A binder for this site on a SnoaL-like domain-containing protein from leotiomyceta has a mixed surface to satisfy. Oily leucines and methionines lie close to charged arginines and aspartates, and glycine-rich loop backbone adds polar groups of its own. The chemical problem is to cover the oily parts without cutting the polar ones off from water and leaving them unpartnered.

The target sequence: MGYNIESTEWPAIAMSTEAKTLIETFFTLMDDPSDGVGDKLADEIFTHDGILCGGLGVAVGTTEIRKCRQNAWDLIKIRRHVVKKVYVHDKDAMDLLLIGNAEMVLANEKSISGEFTARILFSNGIDQKKRIQTYQVWSDSAPMREALQAGSE

The starting design, a helical minibinder of 88 residues: MRRERLSVEEAEELLRRALRDRLSEEVTAEFVRQLLGRFGRSPSIILTVLESFERQVGDRRLTDAEGRRLLESVVEDAVDAIIERIEH

Folding the sequences together gives this model.
């Protein structure tokens, strides 16, 4: 396991290796600046009608999810998401909340960090593989706002 | 549709040109230095800043004092637009 989930506190209900790997792969892709991440999110991670809500913007379905990372690195040089704790709503562990920490280095070289909370709803795709149907995140924008407003000085 | 990307140099030139149309050369240079220092040299971000500047100024030519006062307002508007657009 990589850094995204190596220290995660998992719930008492046993989560499958498939689910844990999917969570890890999703956050690995969100931290990955390379071309092709949008294709992997759309084709391998989300269902065809998936919802990726990364803030105030929402990507719905394969076409929008494929494009959702086009400008993700315009302001941000480095992202590092760590999942700290996972809570499940249902006995099948298909609907969960998590608490994580995100560290970022901005294009102006400032570093910020902060906790975030996210909801993940799983579903099975047409190929019967587990996929994310909905991802939604909540976080405090104040660290980013302060870092951008403070300037290079 | 064909996707188009501006280079950093093209985006910077668009910004500089718009600033020079409204500000003295001295204030234009200060704006560019301050804006690039705060936001870095991303074409998409530079264009967001340019949109904020044009929204606030329109076609007006500003005095140096007016231009210097405007910088923080342009920064605030651009930060709002950036945060709304970018998550994580």
């Amino acid at each position: 396991m990589g850094y995204n989930i190596e220290s995660t506190e998992w719930p008492a209900i046993a989560m499958s290796t498939e689910a844990k790997t999917l969570i890890e792969t999703f956050f690995t892709l969100m931290d990955d600046p390379s071309d092709g991440v949008g294709d992997k999110l759309a084709d391998e991670i989300f269902t065809h009608d998936g919802i990726l809500c990364g803030g105030l913007g929402v990507a719905v379905g394969t076409t929008e999810i494929r494009k959702c990372r086009q400008n993700a690195w315009d302001l941000i040089k480095i992202r590092r998401h760590v999942v700290k704790k996972v809570y499940v709503h249902d006995k099948d562990a298909m609907d969960l909340l998590l608490i994580g920490n995100a560290e970022m280095v901005l294009a102006n070289e400032k570093s910020i960090s902060g906790e975030f909370t996210a909801r993940i709803l799983f579903s099975n795709g047409i190929d019967q593989k587990k996929r994310i149907q909905t991802y939604q995140v909540w976080s405090d924008s104040a660290p980013m706002r302060e870092a951008l407003q403070a300037g290079s000085e | 549709m064909r996707r188009e990307r501006l280079s950093v140099e093209e985006a910077e030139e668009l910004l500089r040109r718009a600033l020079r149309d409204r500000l003295s050369e001295e204030v234009t240079a200060e704006f560019v230095r301050q804006l690039l220092g705060r936001f870095g040299r991303s074409p998409s971000i530079i264009l967001t800043v340019l949109e904020s500047f044009e929204r606030q100024v329109g076609d007006r030519r500003l005095t140096d004092a007016e231009g210097r006062r405007l910088l923080e307002s342009v920064v605030e508007d651009a930060v709002d637009a950036i945060i709304e657009r970018i998550e994580h």

All the structures and outcomes here come from computation, not measurement. Each candidate makes its replacements in the current lead, the best binder so far, and is compared with it.

## Candidate 1: R3Q/R33A/I86V

The binder's R3 grazes the target's Q70, R33 in helix 2 has no lasting contact, and I86 in the tail rests against the target's L75. The variant is predicted to bind about as strongly as the starting design, which remains the lead.

Q3 and A33 stay clear of the target, while V86 meets its M144. The smaller valine may simply trade one hydrophobic contact for another.

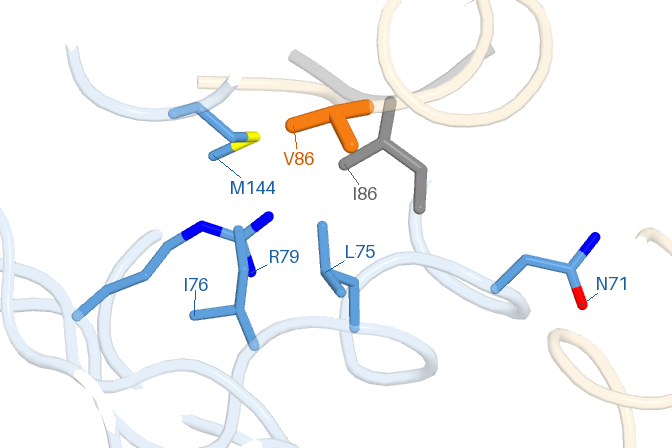
I86V near the target's L75 and M144, with the old side chain in gray, the new one in orange and target residues in blue. The close-ups each come from a single predicted structure, whose polar contacts are dashed; the discussion ignores those that don't recur across predictions.

## Candidate 2: E76I/E84A

Both glutamates belong to binder helix 4, where E76 brushes the target's Q149 and E84 leans on its L56. Computed affinity roughly matches that of the current lead, which stays.

I76 and A84 touch those same partners only lightly, and the binder's R85 gains a salt bridge to the target's D74. Neither glutamate seems essential here.

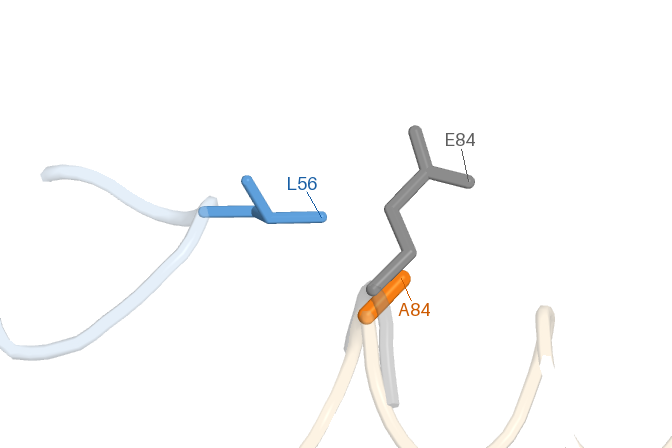
E84A beside the target's L56.

## Candidate 3: V79I/I83M/H88F

In binder helix 4, V79 sits against the target's R145, L148 and Q149, and I83 against its S141, M144 and R145. The terminal H88 touches the target's V137. Predicted affinity stands above that of the current lead, and all three replacements carry forward.

I79 and M83 keep their predecessors' partners, though E84 loses its packing with the target's L56. F88 lies against the target's M104 and forms a backbone hydrogen bond with its G54. Fuller hydrophobic coverage is a plausible reason, but the gain belongs to the trio.

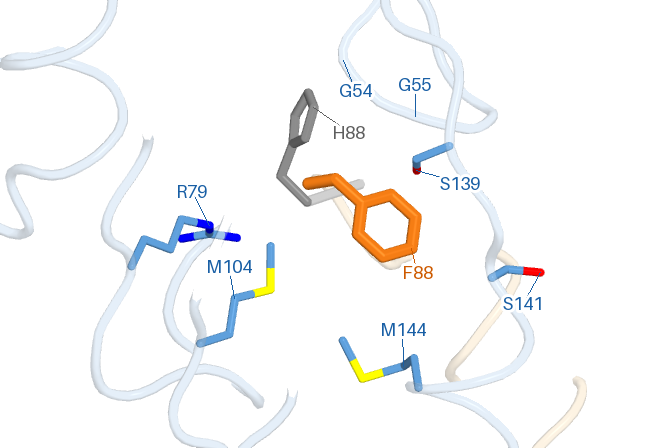
H88F among target residues including G54, M104 and M144.

## Candidate 4: I79A/F88M

These replacements remove the isoleucine that covers the target's R145, L148 and Q149 and the ring beside its M104. Should the binder carry both, its affinity is expected to fall, so the lead is unchanged.

A79 makes no sustained contact. M88 shifts to the target's G54 and V137, with a backbone hydrogen bond to its R79. Lost nonpolar packing at either position could explain the decline.

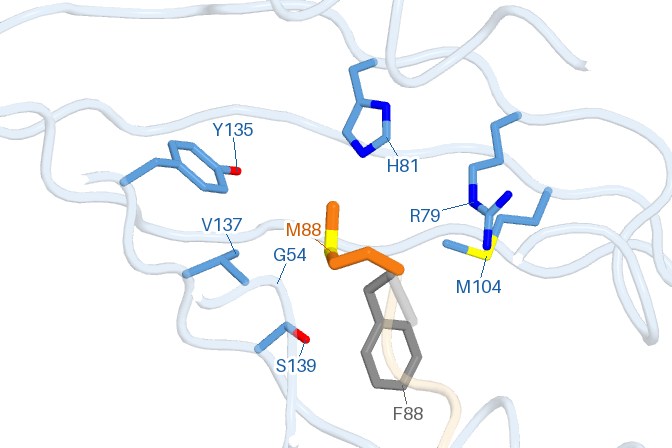
F88M with the target's G54, R79, M104 and V137.

## Candidate 5: S44R/E87L

S44 in binder helix 3 hydrogen-bonds to the target's D74, and E87 in the tail holds the target's R79 through its backbone. The variant is predicted to bind more strongly and becomes the current lead.

R44 forms a salt bridge with the target's D74 and a hydrogen bond with its N71. L87 keeps the backbone bond and nestles against the target's G54, G57 and C68. Both changes make chemical sense, a positive charge facing an acid and a leucine covering a largely uncharged patch, though their shares cannot be separated.

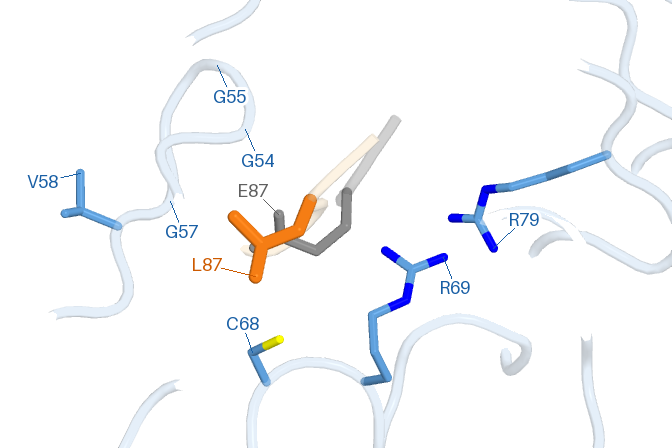
E87L beside the target's G54, G57, C68 and R79.

## Candidate 6: G37S/L50I

G37 in binder helix 2 only skims the target's N108, and L50 in helix 3 makes no regular contact. Modelled affinity increases relative to the current lead, and both replacements are kept.

S37 hydrogen-bonds with the backbone and side chain of the target's S152, and neighboring R38 gains contact with its Q149. I50 stays off the interface. A small polar residue plausibly suits this target loop, although I50 could contribute through the binder's fold.

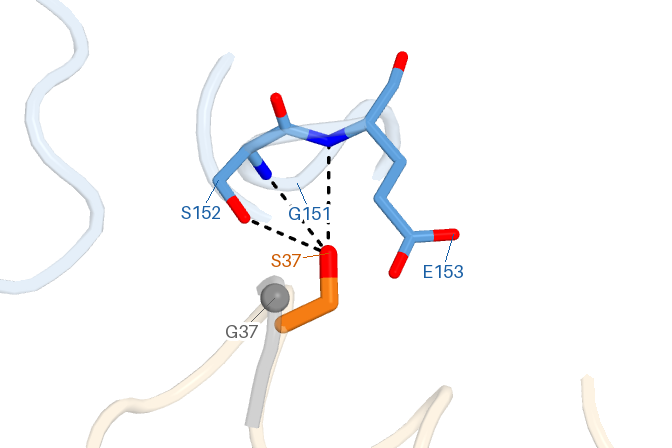
G37S next to the target's G151, S152 and E153.

## Candidate 7: R33P/E84S/L87I

The binder's R33 is off the interface, and E84 grazes the target's L56 and G57. L87 contacts the target's G54, G57, V58 and C68, with backbone bonds to its R69 and R79. Predicted affinity stands about level with that of the current lead, which is retained.

P33 and S84 change no contacts of their own, though S37 loses part of its bonding to the target's S152. I87 keeps the backbone bonds and exchanges the target's C68 for L52, suggesting that either branched hydrophobe fits.

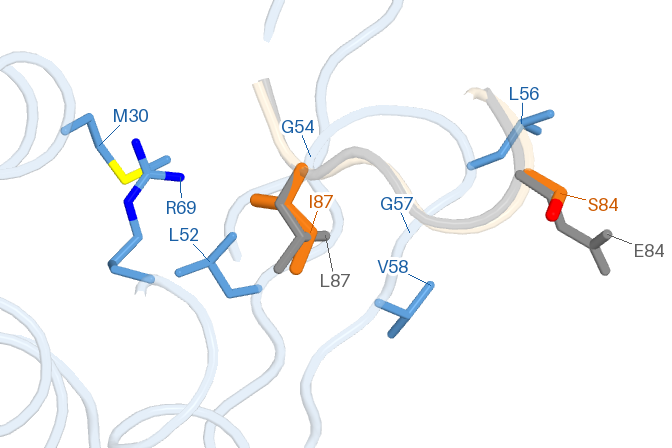
L87I and E84S near the target's L52, G54, L56, G57 and V58.

## Candidate 8: I79Y/D80Y/M83W

The binder's I79 and M83 cover the target helix from S141 to Q149, while D80 forms a salt bridge with that helix's R145. With these three aromatics, affinity is expected to fall sharply, and the lead stays.

The complex cannot be modelled reliably, so there are no new contacts to read. The rings may be too bulky for closely apposed helices, and tyrosine cannot supply the lost negative charge.

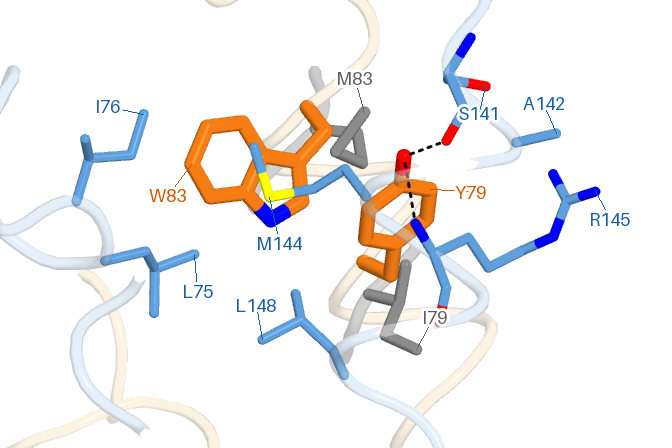
M83W and I79Y with the target's S141, M144, R145 and L148.

## Candidate 9: D80E/I86S

The binder's D80 pairs with the target's R145, and I86 now shares a backbone hydrogen bond with the target's G57. The variant is predicted to bind less strongly and is set aside.

E80 preserves the salt bridge. S86 leaves the target's G57 for its L75 and R79, while the binder's S42 and R44 lose packing against the target's D74 and N71, respectively. A polar serine may seat the tail less well, but the longer acid could also be responsible.

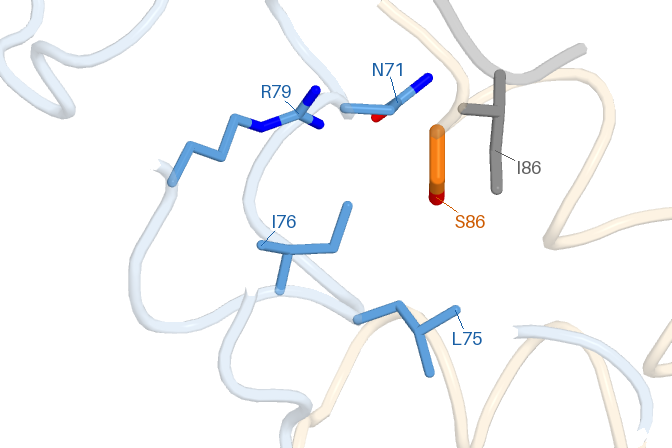
I86S near the target's N71, L75, I76 and R79.

## Candidate 10: Q34G/I86S

Q34 in binder helix 2 has no persistent partner on the target, while I86 has its backbone bond to the target's G57. Computed affinity decreases relative to the current lead, which stands.

G34 remains out of contact and S86 keeps the bond, but L87 and F88 lose backbone bonds to the target's R79 and G54, respectively. The serine may unsettle the tail, and glycine may also loosen helix 2.

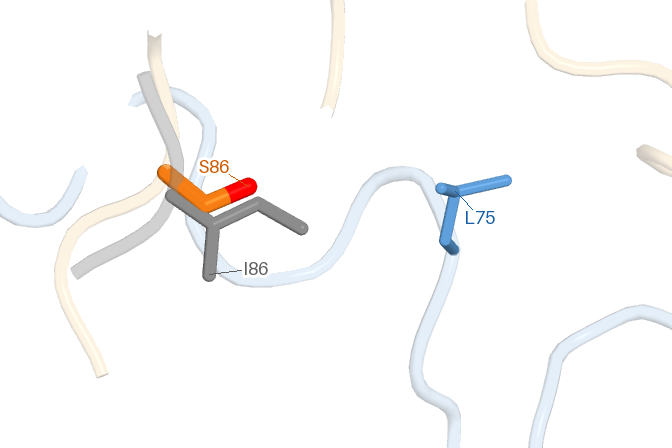
I86S beside the target's L75.

## Candidate 11: I45S/D80V

I45 in binder helix 3 lies against the target's D74, and D80 supplies the salt bridge to its R145. Predicted affinity stands far below that of the current lead, so neither replacement is kept.

S45 hydrogen-bonds to the backbone of the target's D74, while V80 hardly reaches its R145. The new bond seems poor compensation for giving up both a charge pair and a hydrophobic side chain.

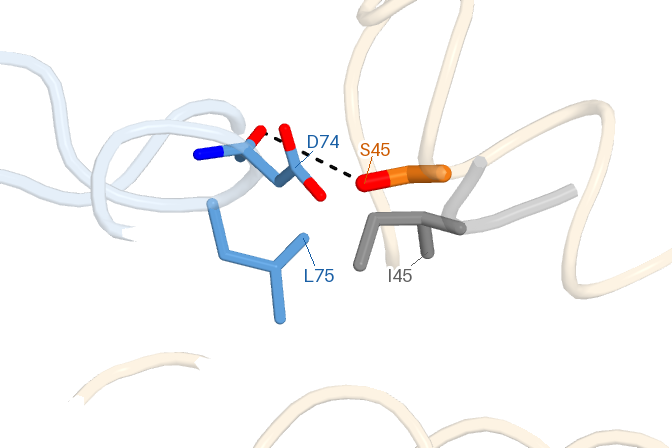
I45S with the target's D74 and L75.

## Candidate 12: R33N/S42R

R33 lies away from the target, whereas S42, in the loop before binder helix 3, fits against the target's D74 and hydrogen-bonds to it. Should the binder carry this pair, its affinity is expected to drop steeply. The lead is unchanged.

N33 makes no lasting contact. R42 leaves the target's D74 for its W73 backbone and A107, and R38 loses packing with the target's L148 and Q149. Since candidates with alanine or proline at 33 held level, the bulky R42 is the likelier cause, despite a nearby acid.

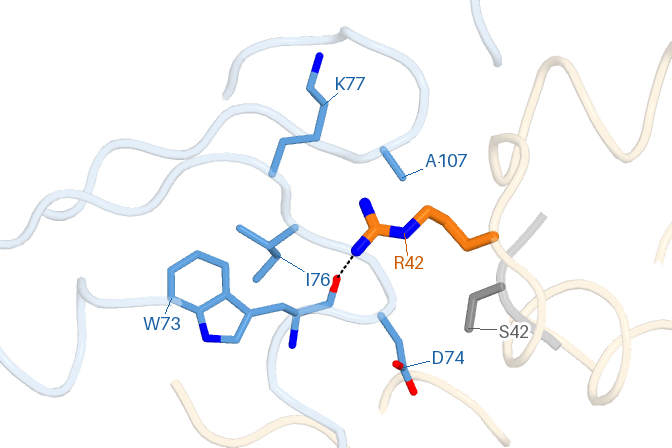
S42R near the target's W73, D74 and A107.

## Candidate 13: I45V/F88G

The binder's I45 touches the target's D74, and F88 lies against its M104 and M144, with a backbone bond to its G54. The variant is predicted to bind less strongly and is not adopted.

V45 still reaches the target's D74 and adds its L75. G88 keeps the backbone bond but leaves both methionines, and L87 loses its bond to the target's R79. The missing ring is the more natural explanation, though it is not tested alone.

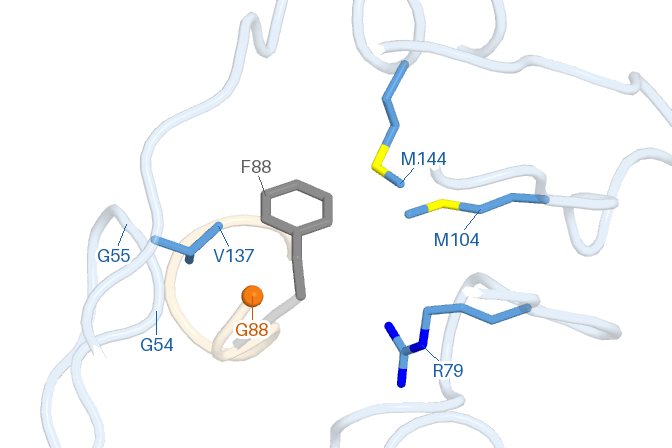
F88G with the target's G54, M104 and M144.

## Candidate 14: R44I/F88V

The binder's R44 engages the target's N71 and D74, while F88 covers its M104 and M144. Modelled affinity decreases greatly relative to the current lead, which stays in place.

I44 touches the target's D74 but offers neither a salt bridge nor a side-chain hydrogen bond. V88 retains the target's M104 but loses M144, and its backbone bond moves from the target's G54 to R79. Losing polar pairing and hydrophobic coverage together may account for the size of the drop.

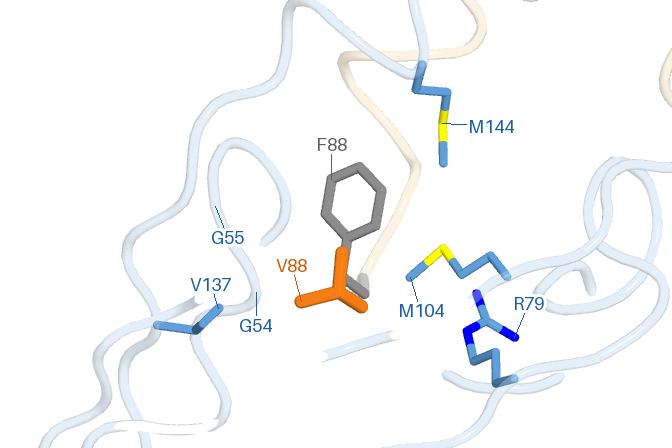
F88V with the target's G54, R79, M104 and M144.

## Candidate 15: S42N/E84R/I86S

The binder's S42 hydrogen-bonds to the target's D74, E84 brushes its L56 and G57, and I86 bonds to the G57 backbone. Predicted affinity stands below that of the current lead, and the candidate is dropped.

N42 touches the target's D74 without the hydrogen bond, R84 remains peripheral, and S86 has no dependable contact. L87 also loses its bond to the target's R79. Weaker anchoring at both the loop and the tail may be the reason.

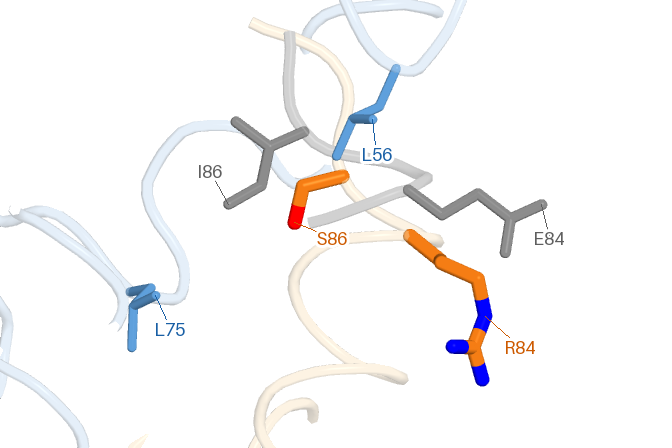
I86S and E84R near the target's L56 and L75.

## Candidate 16: Q34G/A81E/I86S

Neither Q34 nor A81, in binder helices 2 and 4, stays in touch with the target, while I86 bonds to its G57 backbone. With these replacements, affinity is expected to fall, and the lead remains.

G34 and E81 stay off the interface. S86 moves to the target's L75 and I76 and bonds to its R79, which L87 releases. Every candidate containing I86S has a lower predicted affinity, which casts suspicion on the serine, although it never appears alone.

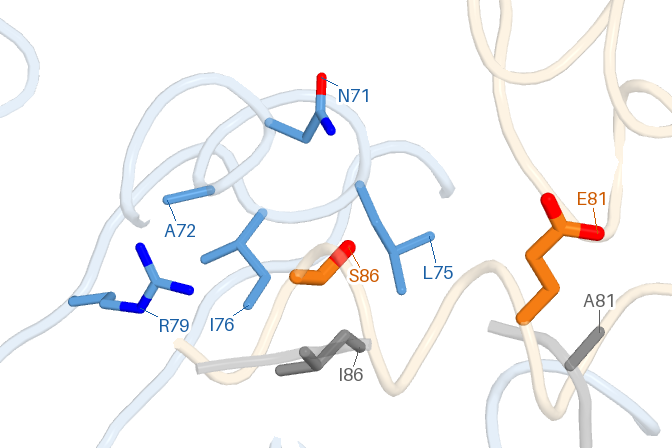
I86S and A81E near the target's L75, I76 and R79.

## What the target wants

The best design overall is candidate 6, which carries G37S/S44R/L50I/V79I/I83M/E87L/H88F. Its interface is modelled with confidence, and it is predicted to bind far more strongly than the starting design.

The final sequence: MRRERLSVEEAEELLRRALRDRLSEEVTAEFVRQLLSRFGRSPRIILTVIESFERQVGDRRLTDAEGRRLLESVVEDAIDAIMERILF

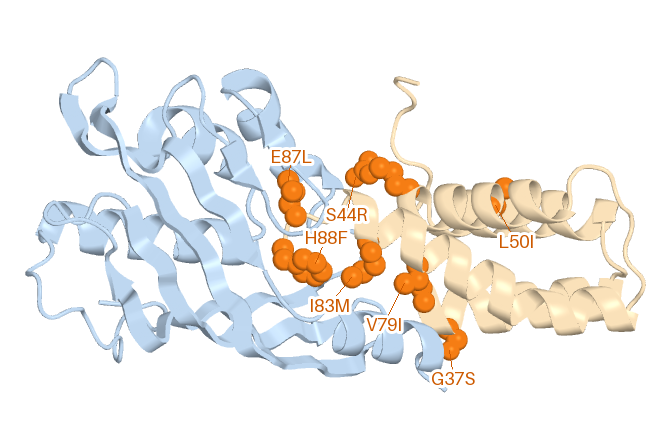
The final complex, with the target in pale blue, the binder in pale orange and side chains that differ from the start as orange spheres.

Because replacements came in groups, preferences at single positions are inferences. On binder helix 4, the predictions favor medium-sized hydrophobes, I79 and M83, against the target's S141 to Q149 helix, with the acids D80 and E76 pairing with its R145. In the tail they favor a branched hydrophobe at 86, leucine or isoleucine at 87, and phenylalanine at 88 against the target's M104 and M144. The tail's backbone bonds to the target's G54, G57, R69 and R79 complete that patch.

Around the target's D74, the predictions favor a small hydrogen-bonding serine at binder position 42, arginine at 44 and a hydrophobe at 45. On helix 2, S37 bonds to the target's S152, R38 to its N108 and Q149, and F39 covers its L148. Binder positions 3, 33 and 84 look more forgiving.

The predictions argue against crowding helix 4 with aromatics, removing the charge at 44 or 80, enlarging 42, cutting 79 down to alanine, putting serine at 45 or 86, and giving up the ring at 88.